# Editing a minibinder against CheW

The target is the chemotaxis protein CheW from Gammaproteobacteria.

Target sequence: MDSESNMQSTNNLLDGVITDEDDEKYVGPSIRCVMFNLDSEVYGINVKKIREVLRVGAIRKVEGSAPSVLGVINVRGVIVTVVDTRLTYGLPTKPVDDLSRIIIVELDTDNIVGMMVDCVMEVKDIPESQFEPMSATKEGASRYLQGIAHYNGDVIVLIDVDSMFSGQT

Starting binder: SEIVSIRIIHVDLTGETEKEQDELLEAAAEEVEREFGIPKKLVVALSNRVKKIGETVLKQPGVTLQIQKDGDTFYLITIRFAQ

Here is the predicted structure of the unmutated complex.
Amino acid sequence: MDSESNMQSTNNLLDGVITDEDDEKYVGPSIRCVMFNLDSEVYGINVKKIREVLRVGAIRKVEGSAPSVLGVINVRGVIVTVVDTRLTYGLPTKPVDDLSRIIIVELDTDNIVGMMVDCVMEVKDIPESQFEPMSATKEGASRYLQGIAHYNGDVIVLIDVDSMFSGQT
Amino acid sequence: SEIVSIRIIHVDLTGETEKEQDELLEAAAEEVEREFGIPKKLVVALSNRVKKIGETVLKQPGVTLQIQKDGDTFYLITIRFAQ
Repeated sequence: MDSESNMQSTNNLLDGVITDEDDEKYVGPSIRCVMFNLDSEVYGINVKKIREVLRVGAIRKVEGSAPSVLGVINVRGVIVTVVDTRLTYGLPTKPVDDLSRIIIVELDTDNIVGMMVDCVMEVKDIPESQFEPMSATKEGASRYLQGIAHYNGDVIVLIDVDSMFSGQT
Repeated sequence: SEIVSIRIIHVDLTGETEKEQDELLEAAAEEVEREFGIPKKLVVALSNRVKKIGETVLKQPGVTLQIQKDGDTFYLITIRFAQ
């Protein structure tokens, strides 16, 4: 009975709701992605590259940083540089609002970067069969794109964060 | 319909004995309990199920706990909060 305030404040996940398992059988490999927006465009990042997604709080500006760098935040004791993902893609800045999020990604170099985005929509499994890789002959901004996926009539831009931030090693 | 926050705990069991692997998974479950109030025993039970079937998902209103294997020795524990 002395369930303790913790159980009451959380409304413990075990207490009232039957667990549900996503047991839909699919055949073939898929990529699990966090889906986000910049304006009306939909982007995805493989969850294997993601540490967490946070609301946007105070960002401490750093003098002399690159134009796309908003500043730094403290994530569980680790100082993380936050970039404005809109500027990385050549879009104008947008004021932070209640839908804005920071996606914390870990690169192959073990560096950790925060990506400020307009909104994080969902976590989705994208079948690899629906993935169209980008041509290796593309240059410039296309080097950030690992490919395009078509899913339920939507176009989803798949991002390689290691390519996106590779010049920062 | 948007995500409020996500936490993804990466558990690397590579090169560990079976006993050490169980200890690492239990430590991750303790962290989930400490951070989110999700009972450690539930997280351990779901992790053991994942050893057999590769993935499991617990869905509650506004929160989803998902545990998946990536290969033989790597686990991802994902906690999603959505509105």

All structures and effects described here come from computation, not laboratory measurement.

## I38L

Binder Ile38 lies in a loop with no lasting target contact. What does leucine do here?

Result: Affinity is expected to stay about the same, so the starting design remains the current lead. Leu38 also makes no lasting contact, which probably explains the tolerance, although binder Lys59 now meets target Ile18.

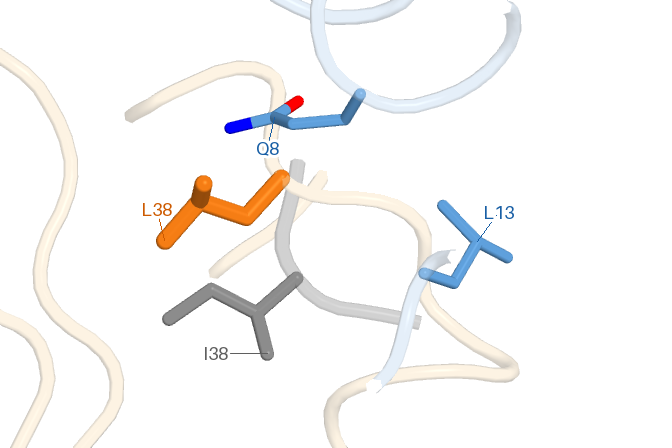
I38L, with the old side chain gray, the new one orange, and target Gln8 and Leu13 blue. Each close-up shows one of several predicted models, with close polar atoms joined by dashes; the text counts only contacts that most of the models share.

## D70S

In binder strand 3, Asp70 rests against target Lys48 and forms a salt bridge with it. How does serine compare?

Result: Predicted affinity is essentially unchanged, and the edit is not kept. Ser70 hydrogen-bonds to target Lys48, which may compensate for the lost charge pair.

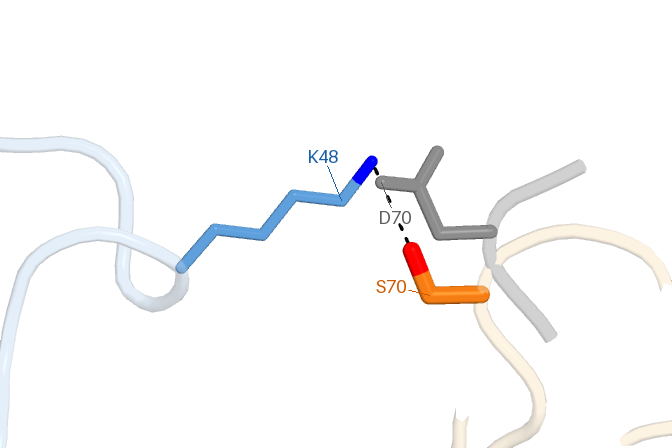
D70S beside target Lys48.

## I6W

Ile6, in binder strand 1, touches target Val34 and Val53 and pairs with the Val53 backbone. What happens with tryptophan?

Result: This variant is expected to reduce affinity sharply and is dropped. No reliable binding arrangement emerges, plausibly because the rigid double ring cannot fit against the valines.

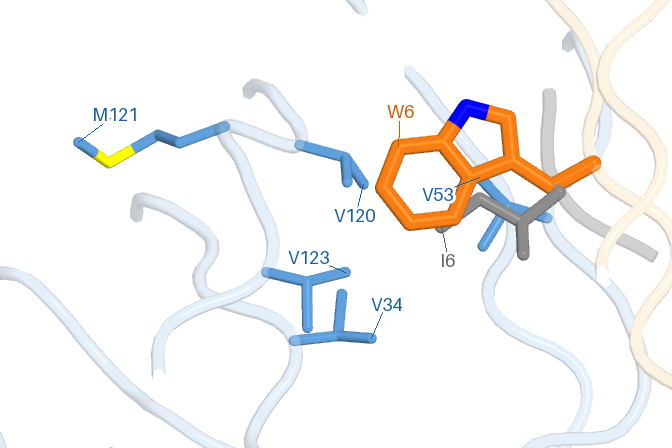
I6W with target Val34, Val53 and Val123.

## R7N

Binder Arg7, in strand 1, lies against target Glu52 and the similarly positive Arg76. What follows from a neutral asparagine?

Result: Reduced affinity is expected, so arginine stays. Asn7 only grazes target Arg51 and Glu52. Binder Ile3 loses its backbone bond to target Val120, and binder Glu35 its salt bridge to target Arg76. Arginine's reach seems to outweigh the nearby like charge.

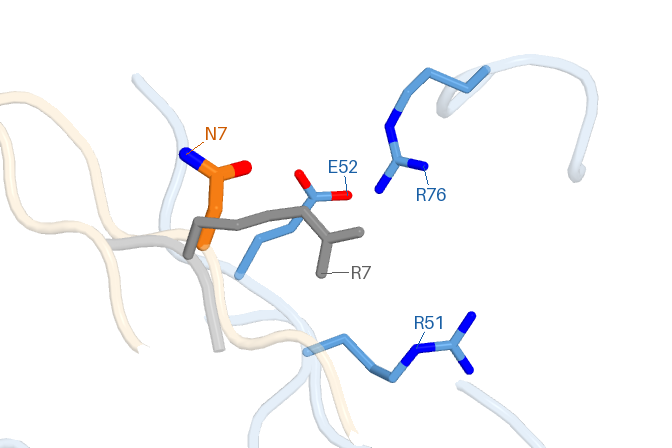
R7N with target Arg51, Glu52 and Arg76.

## I6M

What if methionine replaces binder Ile6, the strand 1 residue against target Val34 and Val53?

Result: The edit is expected to enhance affinity, making this variant the current lead. Met6 keeps the packing and backbone bond with target Val53, though not the Val34 contact, while binder Glu35 nears the like-charged target Glu52. These contacts do not explain the gain; perhaps a flexible chain fits more easily than branched isoleucine or bulky tryptophan.

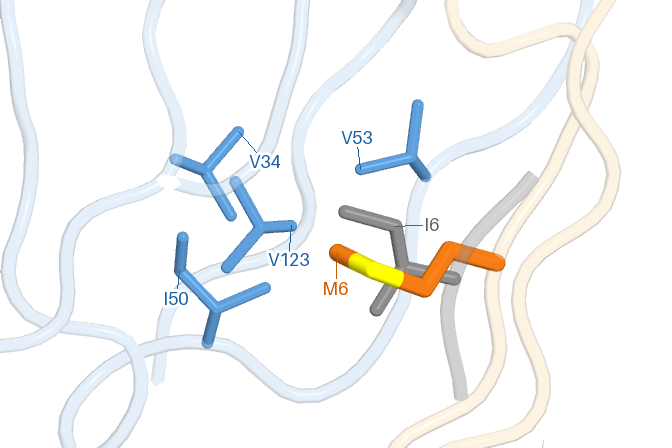
I6M with target Val34, Ile50, Val53 and Val123.

## I3F

Binder loop residue Ile3 lies along target Val120, Met121 and Glu122, and its backbone hydrogen-bonds to Arg101, Val120 and Met121. How does phenylalanine fare?

Result: It is expected to reduce affinity greatly and is discarded. The binder shifts, and Phe3 touches target Val53, Arg101 and Val120, retaining only the Arg101 hydrogen bond. The ring probably pulls the paired backbones apart.

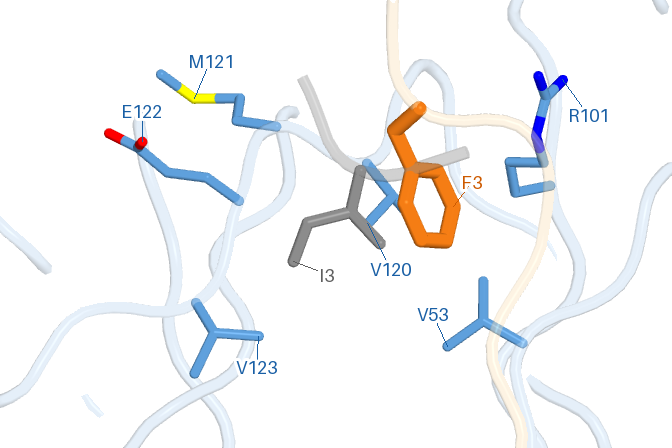
I3F with target Val53, Arg101 and Val120 through Val123.

## H10Y and V57K

Binder His10, in strand 1, contacts target Lys48 and Arg51 and hydrogen-bonds to the Ile50 backbone. Binder Val57, in strand 2, has no stable target partner. What do tyrosine and lysine do together?

Result: The pair is expected to reduce affinity, and neither edit is kept. Tyr10 hydrogen-bonds to the backbones of target Val47, Lys48 and Ile50, while Lys57 brushes target Asp20 and Glu21. The added contacts leave the loss unexplained, and neither edit can be blamed alone.

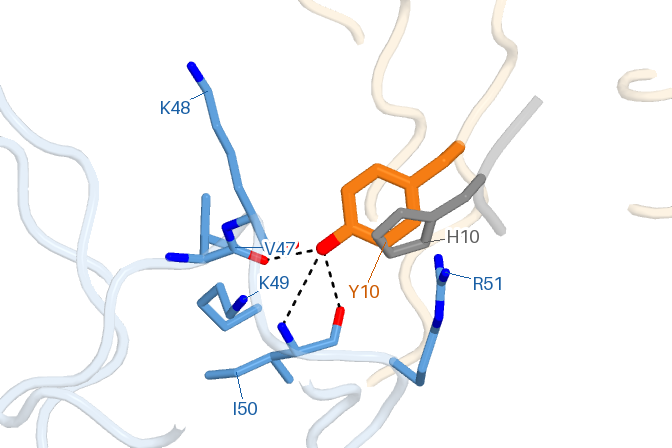
H10Y with target Val47 through Arg51.

## L42H

Leu42, in binder helix 2, does not regularly touch the target. Does histidine alter the prediction?

Result: Expected affinity holds level, and the current lead stands. His42 is similarly uninvolved, suggesting that this position contributes little.

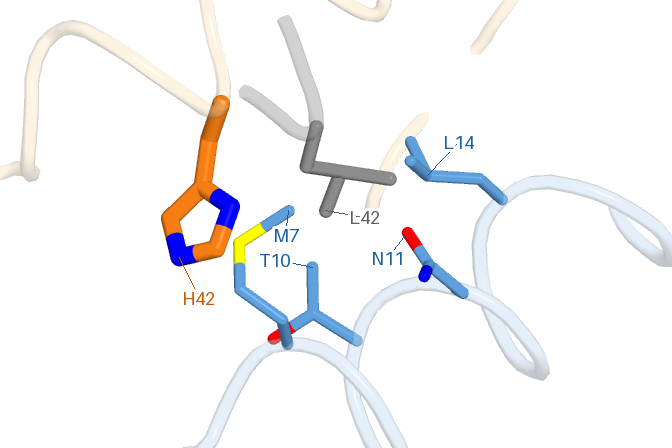
L42H with target Met7, Thr10, Asn11 and Leu14.

## S47A and V57T

Neither binder Ser47, in helix 2, nor Val57, in strand 2, has a persistent target contact. What comes of alanine and threonine?

Result: Together they are expected to enhance affinity, and both enter the current lead. Ala47 remains uninvolved, while Thr57 skims target Val17, Ile18 and Thr19. The binder shifts, bringing its Leu58 against target Gly16 and its Glu55 against the like-charged target Glu21. Repositioning may underlie the gain, but the two edits' effects cannot be separated.

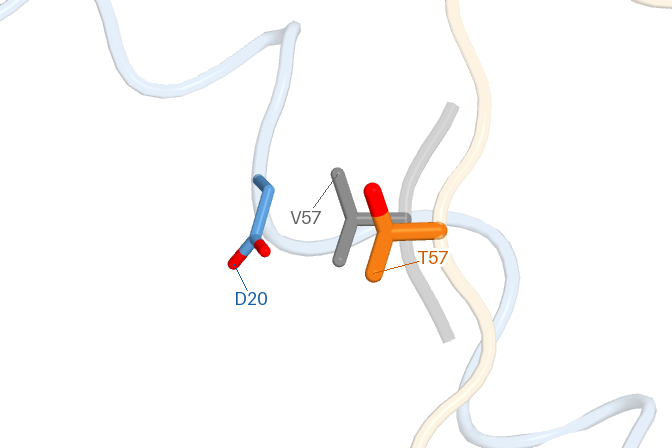
V57T with target Asp20.

## Q68M

Gln68, in binder strand 3, hydrogen-bonds to target Arg32. What is the effect of methionine?

Result: Enhanced affinity is expected, and this variant becomes the current lead. Met68 nestles against target Arg32, Val47 and Lys48. As the pose adjusts, binder Glu2 meets target Leu99, binder Met6 meets target Val34, and binder Glu55 moves from target Glu21 toward Asp125. Methionine likely suits the nonpolar surface formed by the valine and the hydrocarbon stems of arginine and lysine.

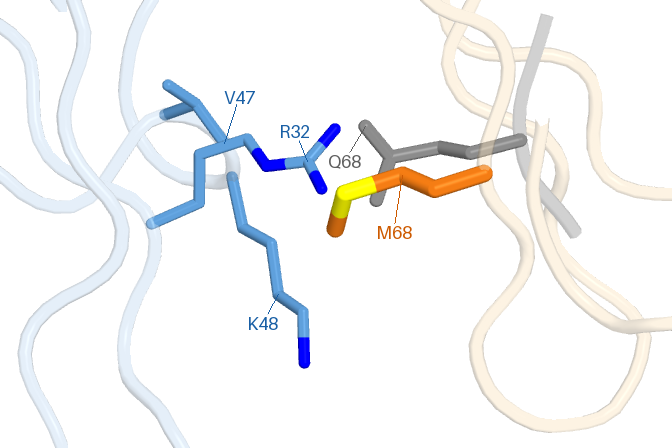
Q68M with target Arg32, Val47 and Lys48.

## Q60F

Binder Gln60, in strand 2, lacks a consistent target contact. What does phenylalanine bring?

Result: A large reduction in affinity is expected, so glutamine stays. Phe60 finds no steady partner, the binder moves, and its Met68 loses target Val47. The effect may be indirect, since contacts at position 60 do not explain it.

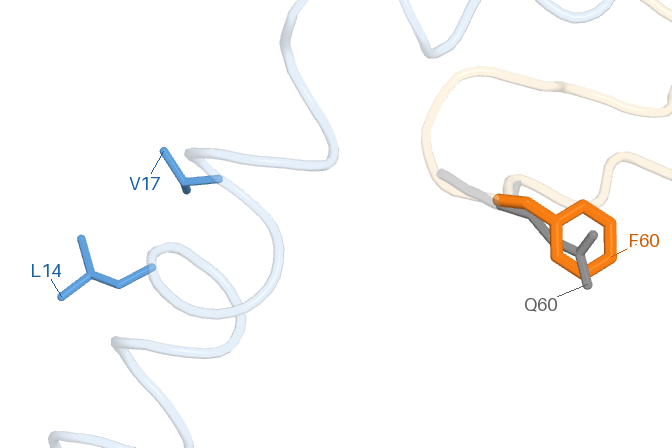
Q60F with target Leu14 and Val17.

## M6I and E55S

Binder Met6 now touches target Val34 and Val53. Binder Glu55, in strand 2, forms a salt bridge with target Arg32 near the like-charged Asp125. What happens with isoleucine at 6 and serine at 55?

Result: This variant is expected to reduce affinity substantially and is set aside. Ile6 retains methionine's contacts, while Ser55 hydrogen-bonds to target Arg32 and pairs with the Glu21 backbone. The shifted binder gains bonds to target Thr19 and Asp20, but its Met68 and Ile77 leave target Val47, and its Tyr75 leaves target Lys48. Undoing I6M and losing the salt bridge may both contribute.

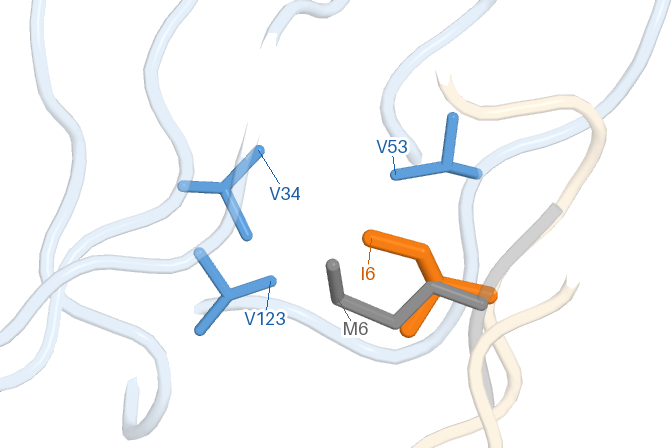
M6I with target Val34, Val53 and Val123.

## T17S and E55S

Binder Thr17 sits in a loop without a regular target partner, while Glu55 pairs with target Arg32. What if both become serine?

Result: These edits are expected to reduce affinity and are not retained. Ser17 stays uninvolved, and Ser55 again bonds to target Arg32 and Glu21. The pose shifts, costing contacts with target Val47, Lys48 and Arg51. Both E55S variants suggest that the salt bridge helps position the binder, although neither isolates that edit.

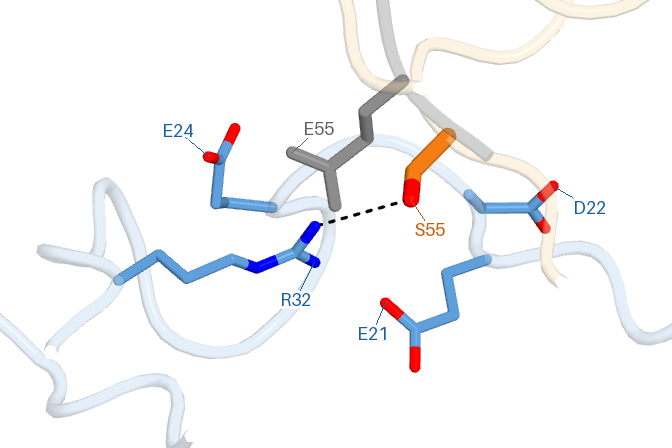
E55S with target Glu21, Asp22, Glu24 and Arg32.

## T57Q

In the current lead, strand 2 residue Thr57 has no sustained target contact. How does the longer glutamine compare?

Result: No appreciable change in affinity is predicted, and threonine stays. Gln57 lightly touches target Thr19 and Glu21, and binder Lys59 gains a salt bridge to that glutamate. These peripheral contacts apparently add little.

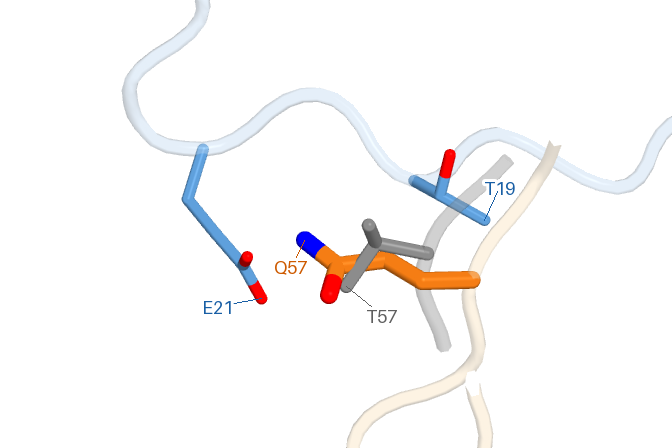
T57Q with target Thr19 and Glu21.

## I53N

Ile53, in binder helix 2, makes no dependable target contact. What does polar asparagine do?

Result: The edit is expected to reduce affinity and is left out. Asn53 just reaches target Asp22 and Asp23. The binder shifts, gaining contacts with target Thr10, Leu13 and Val123 but losing some with Val47 and Lys48. Isoleucine may help support the binder's shape.

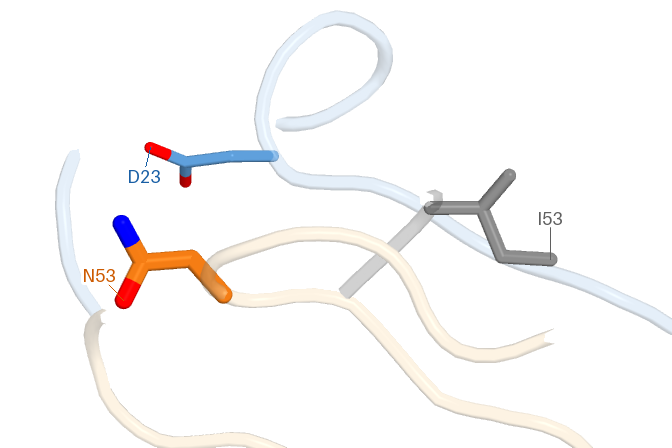
I53N near target Asp23, with the old binder overlaid on the new pose.

## The final design

The best design carries I6M, S47A, V57T and Q68M. Together they are expected to enhance affinity greatly over the start, and the interface is predicted with confidence.

Final sequence: SEIVSMRIIHVDLTGETEKEQDELLEAAAEEVEREFGIPKKLVVALANRVKKIGETTLKQPGVTLQIMKDGDTFYLITIRFAQ

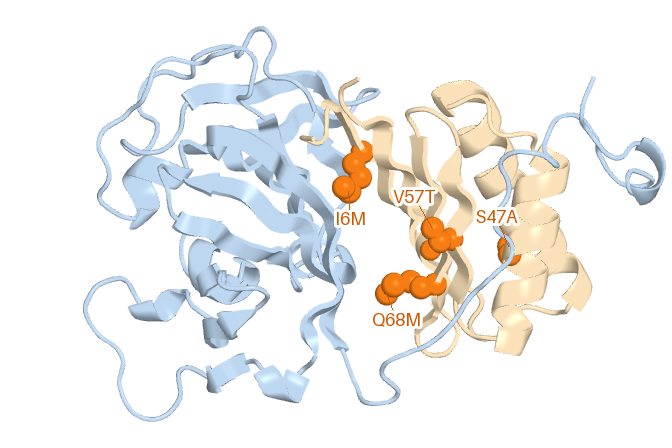
The final complex, with the target pale blue, the binder pale orange and the side chains changed from the start as orange spheres.

## What CheW wants from a binder

The predictions favor backbone pairing of binder Ile3, Met6 and Ile8 with target Val120, Val53 and Arg51, supported by aliphatic side chains. Methionine is preferred at binder position 6, against target Val34 and Val53, and at 68, where it joins binder Tyr75 and Ile77 around target Val47 and Lys48.

Among the binder's polar positions, the predictions favor long arginine over asparagine at 7 and accept either aspartate or serine at 70. They also support keeping His10 and the Glu55 salt bridge to target Arg32, though that evidence comes from paired edits.

The models argue against large aromatic rings at binder positions 3, 6 and 60, and against asparagine at 53. Even positions without direct contacts can move the pose, and new contacts near the target's N-terminus do not appear to repay lost packing around its Val47 and Lys48.